Researcher: The target is an HPt domain-containing protein from Eubacteriales, possibly just one domain of it. Its sequence is: MVDEKRLEAAGIDYKIAMERFGDNEEIFEKFLYRFADNTHFTDGKKAYEQKDYDGVLKAIHALKGFSGTLAMEEVYQASSAVVDNIRKEEYDKLPQNMEWLEKEYKRVMQIYQDT

The binder is a nanobody, numbered sequentially along the chain, and it starts as: DVQLVESGGGLVQAGGSLRVSCAASGRTSSSYIMGWFRQAPGKEREFVAAIGWILGRTYYADSVKGRFTISRDSAKNTVYLQMNSLKPEDTAVYYCAAEDPYNDGTGPRPENMNYWGQGTQVTVSS

Predicted complex (target, then binder):
């Protein structure tokens, strides 16, 4: 795969993605394209700036699911940490995990800008 | 809405090479799956090759594997088909096509393509 290395550099585990999609690269690529249209991170960040933690939970839980399906491991882990912070009311830790999530989300999104 | 314009068709001797190109324009998302189909007289339109914009993964019909190469130039929104070792049975109108990624269909079938070019004739003489 010519672009497999580019995906891995962005934090997408191509081998795990193929296992989850049954080696169907066309379906994986379609879902990866659909991910480009997601608003979950921007919705979650907006809610976070408004201290709307229920809004953060809804948006970032959806991001966790989508990123997990696509083998975006760091986005998945960071979004899982944000969800856990809200569910456990650990708001002191939330800013750090939101920053981590933003960094990893922006890294993944680079795959759509360089193509 | 996407517009596709093919160019580069022509007449070539058997064993020769030809390169066709397809320029995409109009309102496009960051990625379409684009490809080439062909239709010989009296036959149904058949898949030749396709390339994905995000992954750059290439797909080929068995009849052209090892002879044809699909490639892209993302800066020009253009897809190329390099056709080597051409045979008379490669004679056809070659159509550029693009698939909407929200299309529910799978596989490189004509009914899954949302946008089509006008076609360019490739004729391989014996």
């Amino acid at each position: 795969m010519v672009d497999e290395k580019r995906l891995e550099a962005a934090g997408i585990d191509y081998k795990i993605a193929m296992e989850r999609f049954g080696d169907n690269e066309e379906i994986f690529e379609k879902f990866l394209y659909r991910f480009a249209d997601n608003t979950h991170f921007t919705d979650g960040k907006k809610a976070y700036e408004q201290k709307d933690y229920d809004g953060v939970l809804k948006a970032i839980h959806a991001l966790k699911g989508f990123s997990g399906t696509l083998a975006m491991e760091e986005v998945y882990q960071a979004s899982s940490a944000v969800v856990d912070n809200i569910r456990k009311e650990e708001y002191d830790k939330l800013p750090q995990n939101m920053e981590w999530l933003e960094k990893e989300y922006k890294r993944v999104m680079q795959i759509y800008q360089d193509t | 809405d996407v517009q596709l314009v093919e160019s580069g068709g022509g007449l070539v001797q058997a064993g020769g090479s030809l390169r066709v190109s397809c320029a995409a324009s109009g309102r496009t998302s960051s990625s379409y799956i684009m490809g080439w189909f062909r239709q010989a007289p009296g036959k149904e339109r058949e898949f030749v090759a396709a390339i994905g914009w995000i992954l750059g993964r290439t797909y080929y019909a068995d009849s052209v594997k090892g002879r044809f190469t699909i490639s892209r130039d993302s800066a020009k929104n253009t897809v190329y088909l390099q056709m080597n070792s051409l045979k008379p049975e490669d004679t056809a109108v070659y159509y550029c096509a693009a698939e909407d990624p929200y299309n529910d269909g799978t596989g490189p079938r004509p009914e899954n393509m949302n946008y089509w070019g006008q076609g360019t004739q490739v004729t391989v003489s014996s």

Where does it sit?

Modeller: Every structure and binding effect I describe is computed, with nothing measured. The nanobody covers a mostly helical patch where the target's Leu32, Tyr33 and Tyr112 lie beside its charged Glu26, Glu29, Lys30, Arg34 and Asp37. CDR2 meets the hydrophobic part, and CDR3 runs along the charges. This design is our initial reference.

Researcher: What happens with aspartate in place of both the binder's Ser31 and Tyr102?

Modeller: That mutant ranks lower. In the reference, Ser31 of CDR1 rests against the target's Tyr33, while Tyr102 of CDR3 lies on Arg34 and hydrogen-bonds to Asp37. The mutant has no reliable pose, so its contacts are unknown. Losing the ring and bringing a negative charge near Asp37 could both hurt.

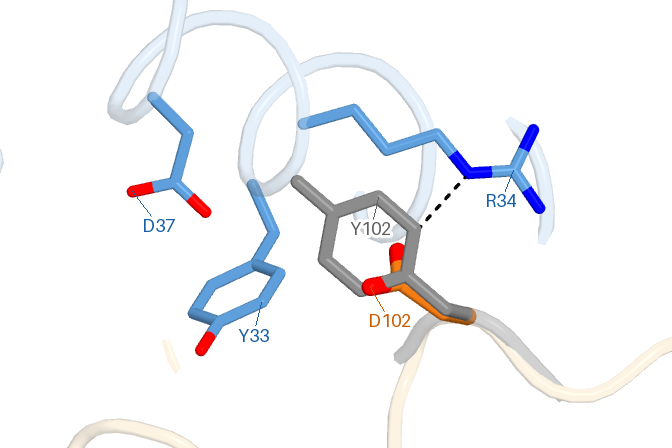
Aspartate in place of Tyr102, with the old side chain gray, the new one orange, and the target's Tyr33, Arg34 and Asp37 blue. Throughout, dashed lines are the polar contacts of just the one model drawn; a bond that most other predictions lack is treated as absent in the text.

Researcher: And aspartate in place of Tyr102 with serine in place of Gly107?

Modeller: Lower again, and its placement is uncertain. The backbone of Gly107 normally hydrogen-bonds to the target's Glu26. A side chain might disturb that turn of CDR3, but the aspartate could be enough by itself.

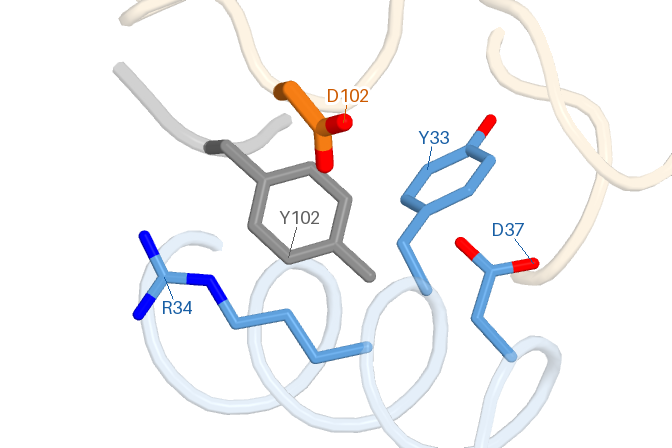
Aspartate in place of Tyr102, near the target's Tyr33, Arg34 and Asp37.

Researcher: What about tryptophan in place of both Tyr102 and Asn103?

Modeller: The reference ranks higher. Its Asn103 backbone bonds to the target's Lys30, next to the contacts of Tyr102. Adjacent bulky rings may crowd this stretch, though no dependable pose emerges to confirm it.

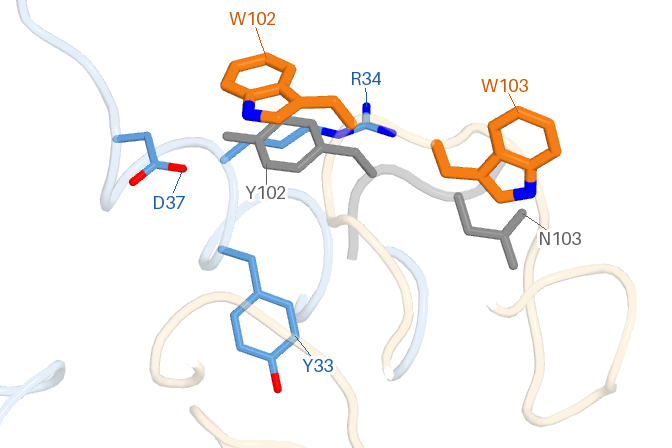
Tryptophans in place of Tyr102 and Asn103, with the target's Tyr33, Arg34 and Asp37.

Researcher: Suppose we put tyrosine in place of Ile54 and tryptophan in place of Tyr102.

Modeller: The mutant ranks lower. Ile54 of CDR2 nestles against the target's Leu32, Tyr33 and Tyr112, with backbone bonds to Arg6 and Glu29. Either larger side chain might fit poorly, but the model cannot settle on a pose.

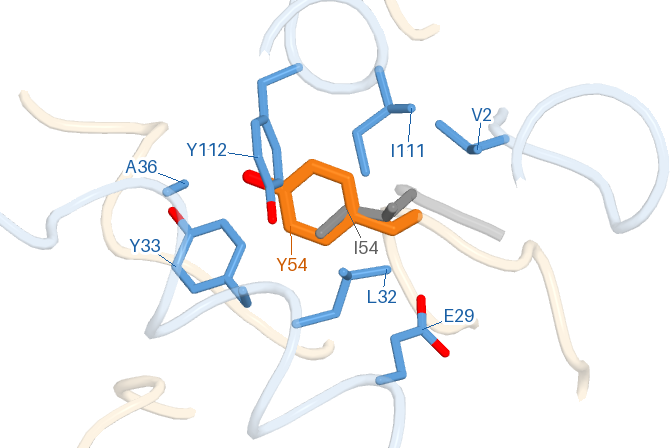
Tyrosine in place of Ile54, among target residues including Leu32, Tyr33 and Tyr112.

Researcher: How does serine in place of Pro101 fare, with aspartate in place of Gly107?

Modeller: It comes out lower, with no trustworthy pose. Pro101 leans on the target's Tyr33, and its backbone bonds to Arg34. Serine offers less nonpolar surface, and the aspartate could be repelled by the target's Glu26. Both explanations are inferences.

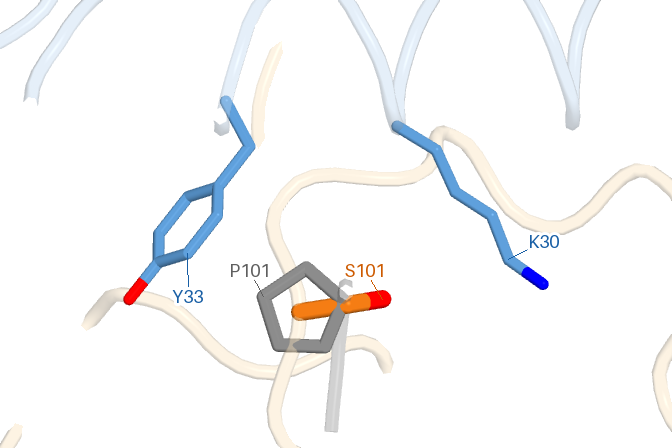
Serine in place of Pro101, laid onto the earlier design's pose, with the target's Lys30 and Tyr33.

Researcher: And serine in place of Arg57, with aspartate in place of Tyr102?

Modeller: This pair ranks lower. Arg57 of CDR2 touches the target's Met1 and forms a salt bridge with Glu25, which serine cannot do. The pose is again unresolved, and the loss of Tyr102 shares the suspicion.

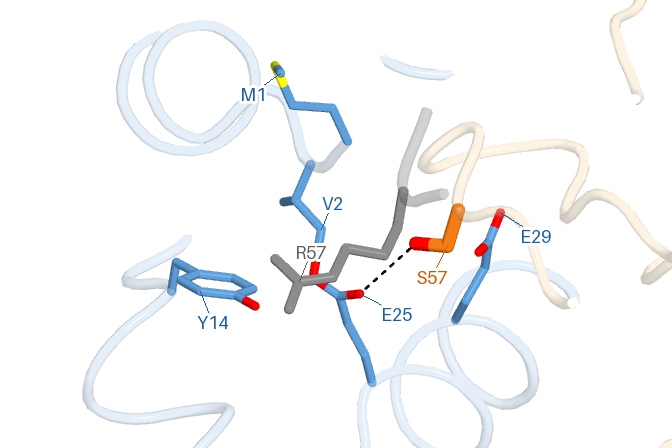
Serine in place of Arg57, near target residues including Met1, Glu25 and Glu29.

Researcher: What comes of asparagine in place of Asp104 and isoleucine in place of Thr106?

Modeller: This mutant ranks higher and becomes the reference. In CDR3, Asp104 has no lasting contact, whereas asparagine brushes the target's Lys30 and Arg34. Thr106 only grazes Glu26 and Ile27, but isoleucine settles against Ile27, a plausible hydrophobic gain. The binder's Ser29, Ser30 and Tyr32 also pick up hydrogen bonds, while Tyr102 loses its bond to Asp37. Neither substitution can take sole credit.

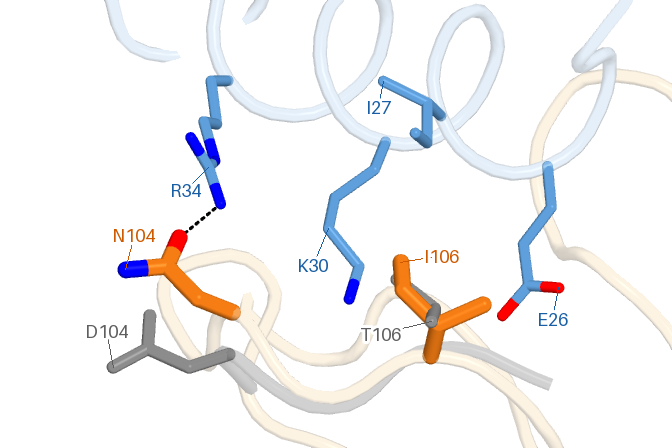
Isoleucine in place of Thr106 and asparagine in place of Asp104, with the target's Glu26, Ile27, Lys30 and Arg34.

Researcher: From there, what about phenylalanine in place of Leu55 and arginine in place of Pro101?

Modeller: It ranks far higher, so both carry forward into a new reference. Leu55 of CDR2 contacts the target's Leu7, Phe28, Glu29 and Leu32. Phenylalanine keeps Glu29 and Leu32 and trades the others for Val2, Tyr33, Ile111 and Tyr112, a largely hydrophobic setting suited to a ring. Arg101 retains the proline's contacts, lies along Arg34, bonds to the backbone of Tyr33 and forms a salt bridge with Asp37.

The backbones of the binder's Trp53, Ile54 and Phe55 now bond to Tyr33, as Ser29 and Ser30 let go, and its Tyr32 switches its bond from Glu26 to Glu29. Better packing and charge pairing probably both contribute.

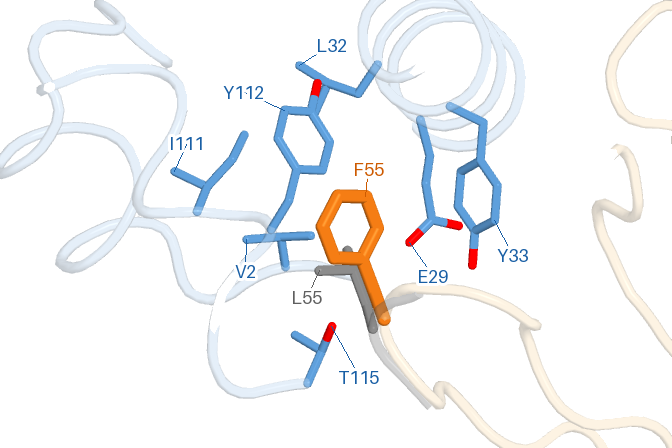
Phenylalanine in place of Leu55, with the old binder laid onto the new pose, among target residues including Val2, Leu32, Tyr33, Ile111 and Tyr112.

Researcher: What do arginine in place of Ser30 and phenylalanine in place of Ser31 do?

Modeller: They rank higher together, and the reference takes both. Position 30 of CDR1 has no steady contact before or after, and position 31 only skims the target's Tyr33 either way. The contacts leave this gain unexplained.

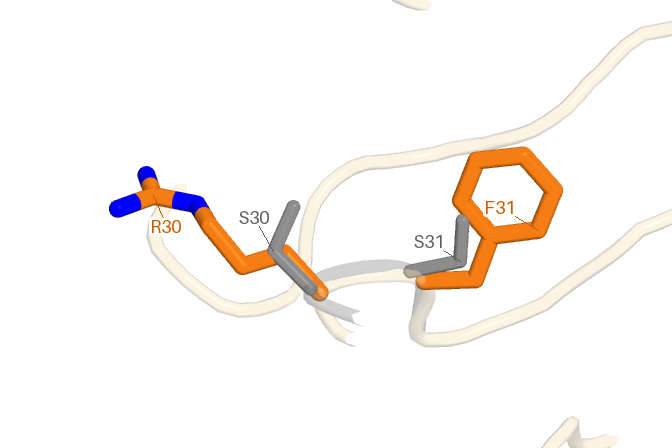
Phenylalanine in place of Ser31 and arginine in place of Ser30, with no target residue close enough to draw.

Researcher: How about tyrosine in place of Ser29 and phenylalanine in place of Tyr102?

Modeller: That ranks lower. Ser29 has no steady partner, and its replacement hardly reaches the target's Asp37. Tyr102 has regained its bond to Asp37 in the current reference. Phenylalanine still rests on Arg34 but lacks the hydroxyl for that bond, which may account for the drop.

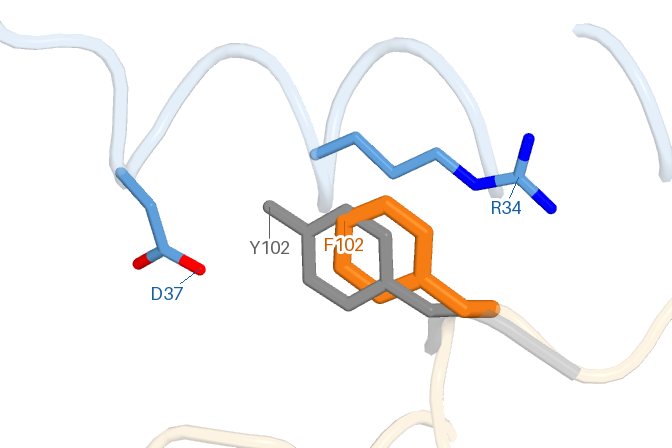
Phenylalanine in place of Tyr102, beside the target's Arg34 and Asp37.

Researcher: And aspartate in place of Tyr102, with valine in place of Ile106?

Modeller: The mutant falls far lower. Aspartate loses the bond to the target's Asp37 and scarcely meets Arg34, despite their opposite charges. The shorter valine contacts Glu26 instead of Ile27. The binder's Tyr32 also loses Glu26 and Glu29, although its Tyr59 picks up Glu26. Reduced packing at both substituted positions is a likely cause.

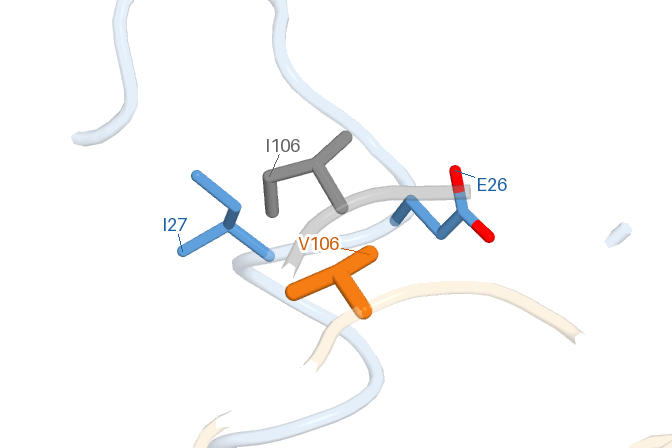
Valine in place of Ile106, near the target's Glu26 and Ile27.

Researcher: What if we put serine in place of Gly56 and methionine in place of Ile106?

Modeller: It ranks about level, and the reference stays. Gly56 of CDR2 has only a glancing contact with the target's Tyr33, which serine gives up. Methionine keeps Ile27 and adds Glu26, suggesting that a flexible hydrophobic chain can stand in for isoleucine.

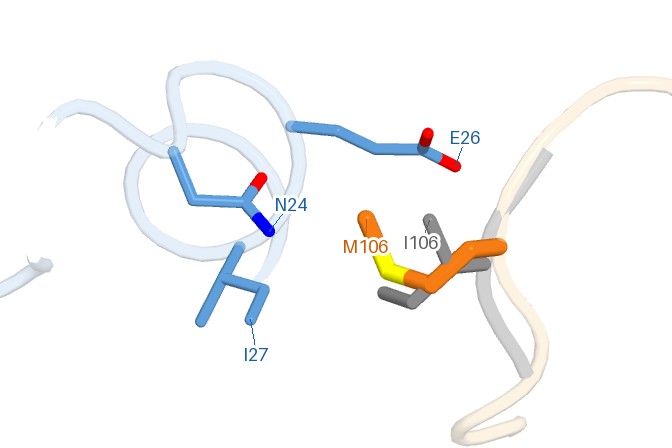
Methionine in place of Ile106, with the target's Asn24, Glu26 and Ile27.

Researcher: Consider alanine in place of Ser29 and tyrosine in place of Ile54.

Modeller: Those rank far lower. Position 29 stays without a steady contact. Tyr54 keeps the target's Tyr33 and Tyr112 and adds Ala36, but loses the backbone bond that Ile54 now makes to Thr115. The ring may displace CDR2, though the alanine's effect is not separated out.

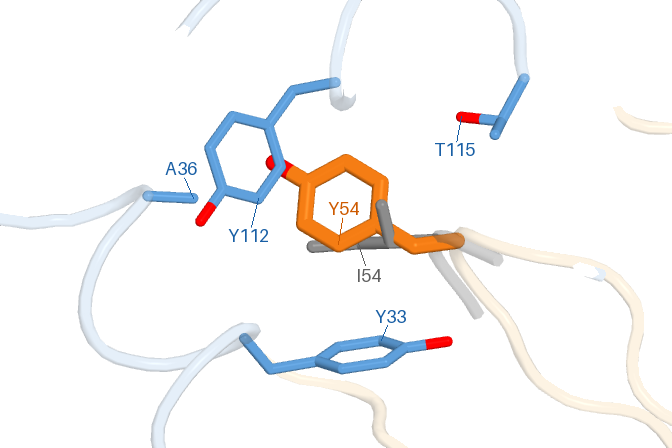
Tyrosine in place of Ile54, with the target's Tyr33, Ala36, Tyr112 and Thr115.

Researcher: What about tryptophan in place of Gly52 and glutamate in place of Arg57?

Modeller: The result is a lower rank. Gly52 grazes the target's Tyr33, and tryptophan adds only a faint touch on Glu29. Glu57 keeps the arginine's contact with Met1 and bonds to the backbone of Met1 and Val2, but sits near the like-charged Glu29. The binder's Trp53 and Ile54 lose backbone bonds to Tyr33 and Thr115, respectively, and Phe55 leaves Glu29. Repulsion or added bulk may unsettle the loop.

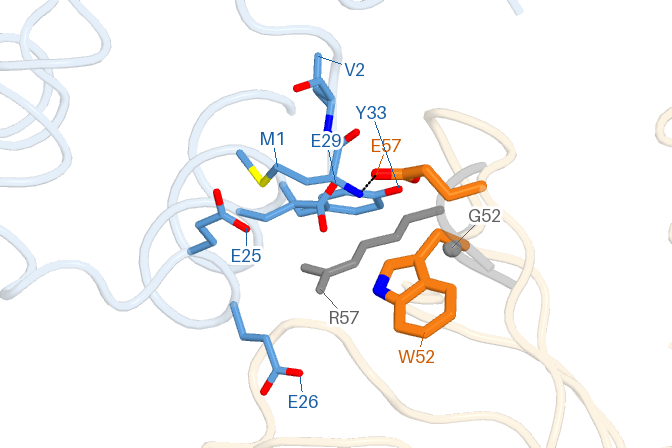
Glutamate in place of Arg57 and tryptophan in place of Gly52, near target residues including Met1, Val2, Glu29 and Tyr33.

Researcher: And phenylalanine in place of Asn104, with tyrosine in place of Ile106?

Modeller: This ranks lower too. In the reference, Asn104 now hydrogen-bonds to the target's Arg34, while phenylalanine finds no stable partner. Tyr106 covers Glu26 and Ile27, but the binder's Tyr32 stops packing against Glu26 and Glu29. These losses seem to outweigh relief of the repulsion between the binder's Glu99 and the target's Glu26.

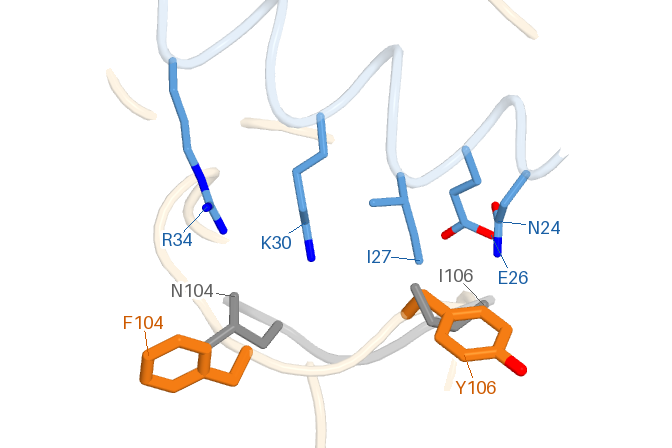
Tyrosine in place of Ile106 and phenylalanine in place of Asn104, near target residues including Glu26, Ile27 and Arg34.

Researcher: How do aspartate in place of Glu99 and tyrosine in place of Arg101 compare?

Modeller: They rank far lower than the reference. Asp99 preserves both the salt bridge to the target's Lys30 and the awkward closeness to Glu26. Tyr101 lies against Lys30, Tyr33 and Arg34 but gives up the salt bridge to Asp37 and the bond to the Tyr33 backbone. Neighbouring Tyr102 also loses Asp37, although the binder's Tyr32 gains a backbone bond to Tyr33. Leaving Asp37 unpaired is the likeliest explanation.

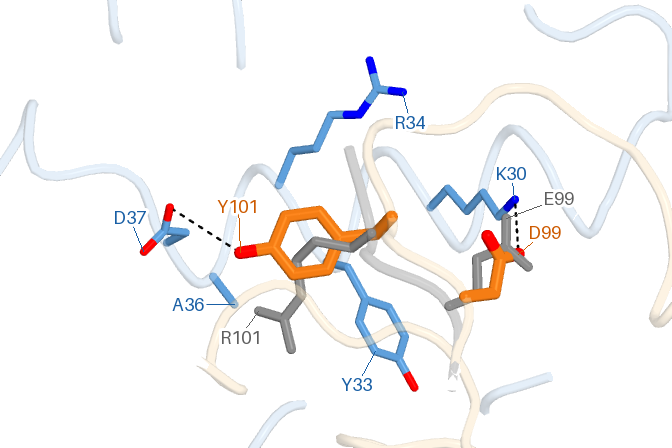
Tyrosine in place of Arg101 and aspartate in place of Glu99, near target residues including Lys30, Tyr33, Arg34 and Asp37.

Researcher: Which design is best overall?

Modeller: The one carrying Arg30, Phe31, Phe55, Arg101, Asn104 and Ile106. It ranks far higher than the start, and its interface is confidently predicted. Its sequence is: DVQLVESGGGLVQAGGSLRVSCAASGRTSRFYIMGWFRQAPGKEREFVAAIGWIFGRTYYADSVKGRFTISRDSAKNTVYLQMNSLKPEDTAVYYCAAEDRYNNGIGPRPENMNYWGQGTQVTVSS

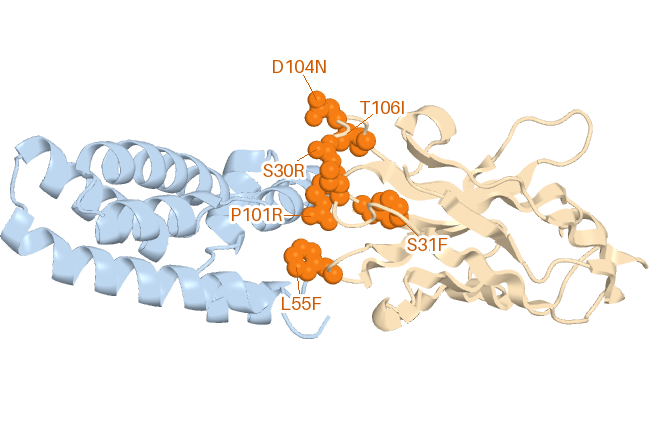
The whole final complex, with the target pale blue, the binder pale orange, and side chains that differ from the start as orange spheres.

Researcher: So what does this target want from a binder?

Modeller: The predictions favor a compact hydrophobic residue at binder position 54 and an aromatic one at 55, covering the target's surface around Tyr33 and Tyr112. In CDR3, they favor arginine at 101 and tyrosine at 102 to engage Arg34 and Asp37, an acid at 99 for Lys30, asparagine at 104 for Arg34, and isoleucine or perhaps methionine at 106 for Ile27. The binder's Tyr32 supports these by contacting Glu26 and Glu29. Arg30 and Phe31 are favored together, for unclear reasons.

Every mutant replacing Tyr102 ranks lower. The predictions also discourage tyrosine at 54, losing the positive charge at 101, and acids at 57 or 107, near the target's glutamates. Since substitutions come in pairs, each single-position preference remains an inference.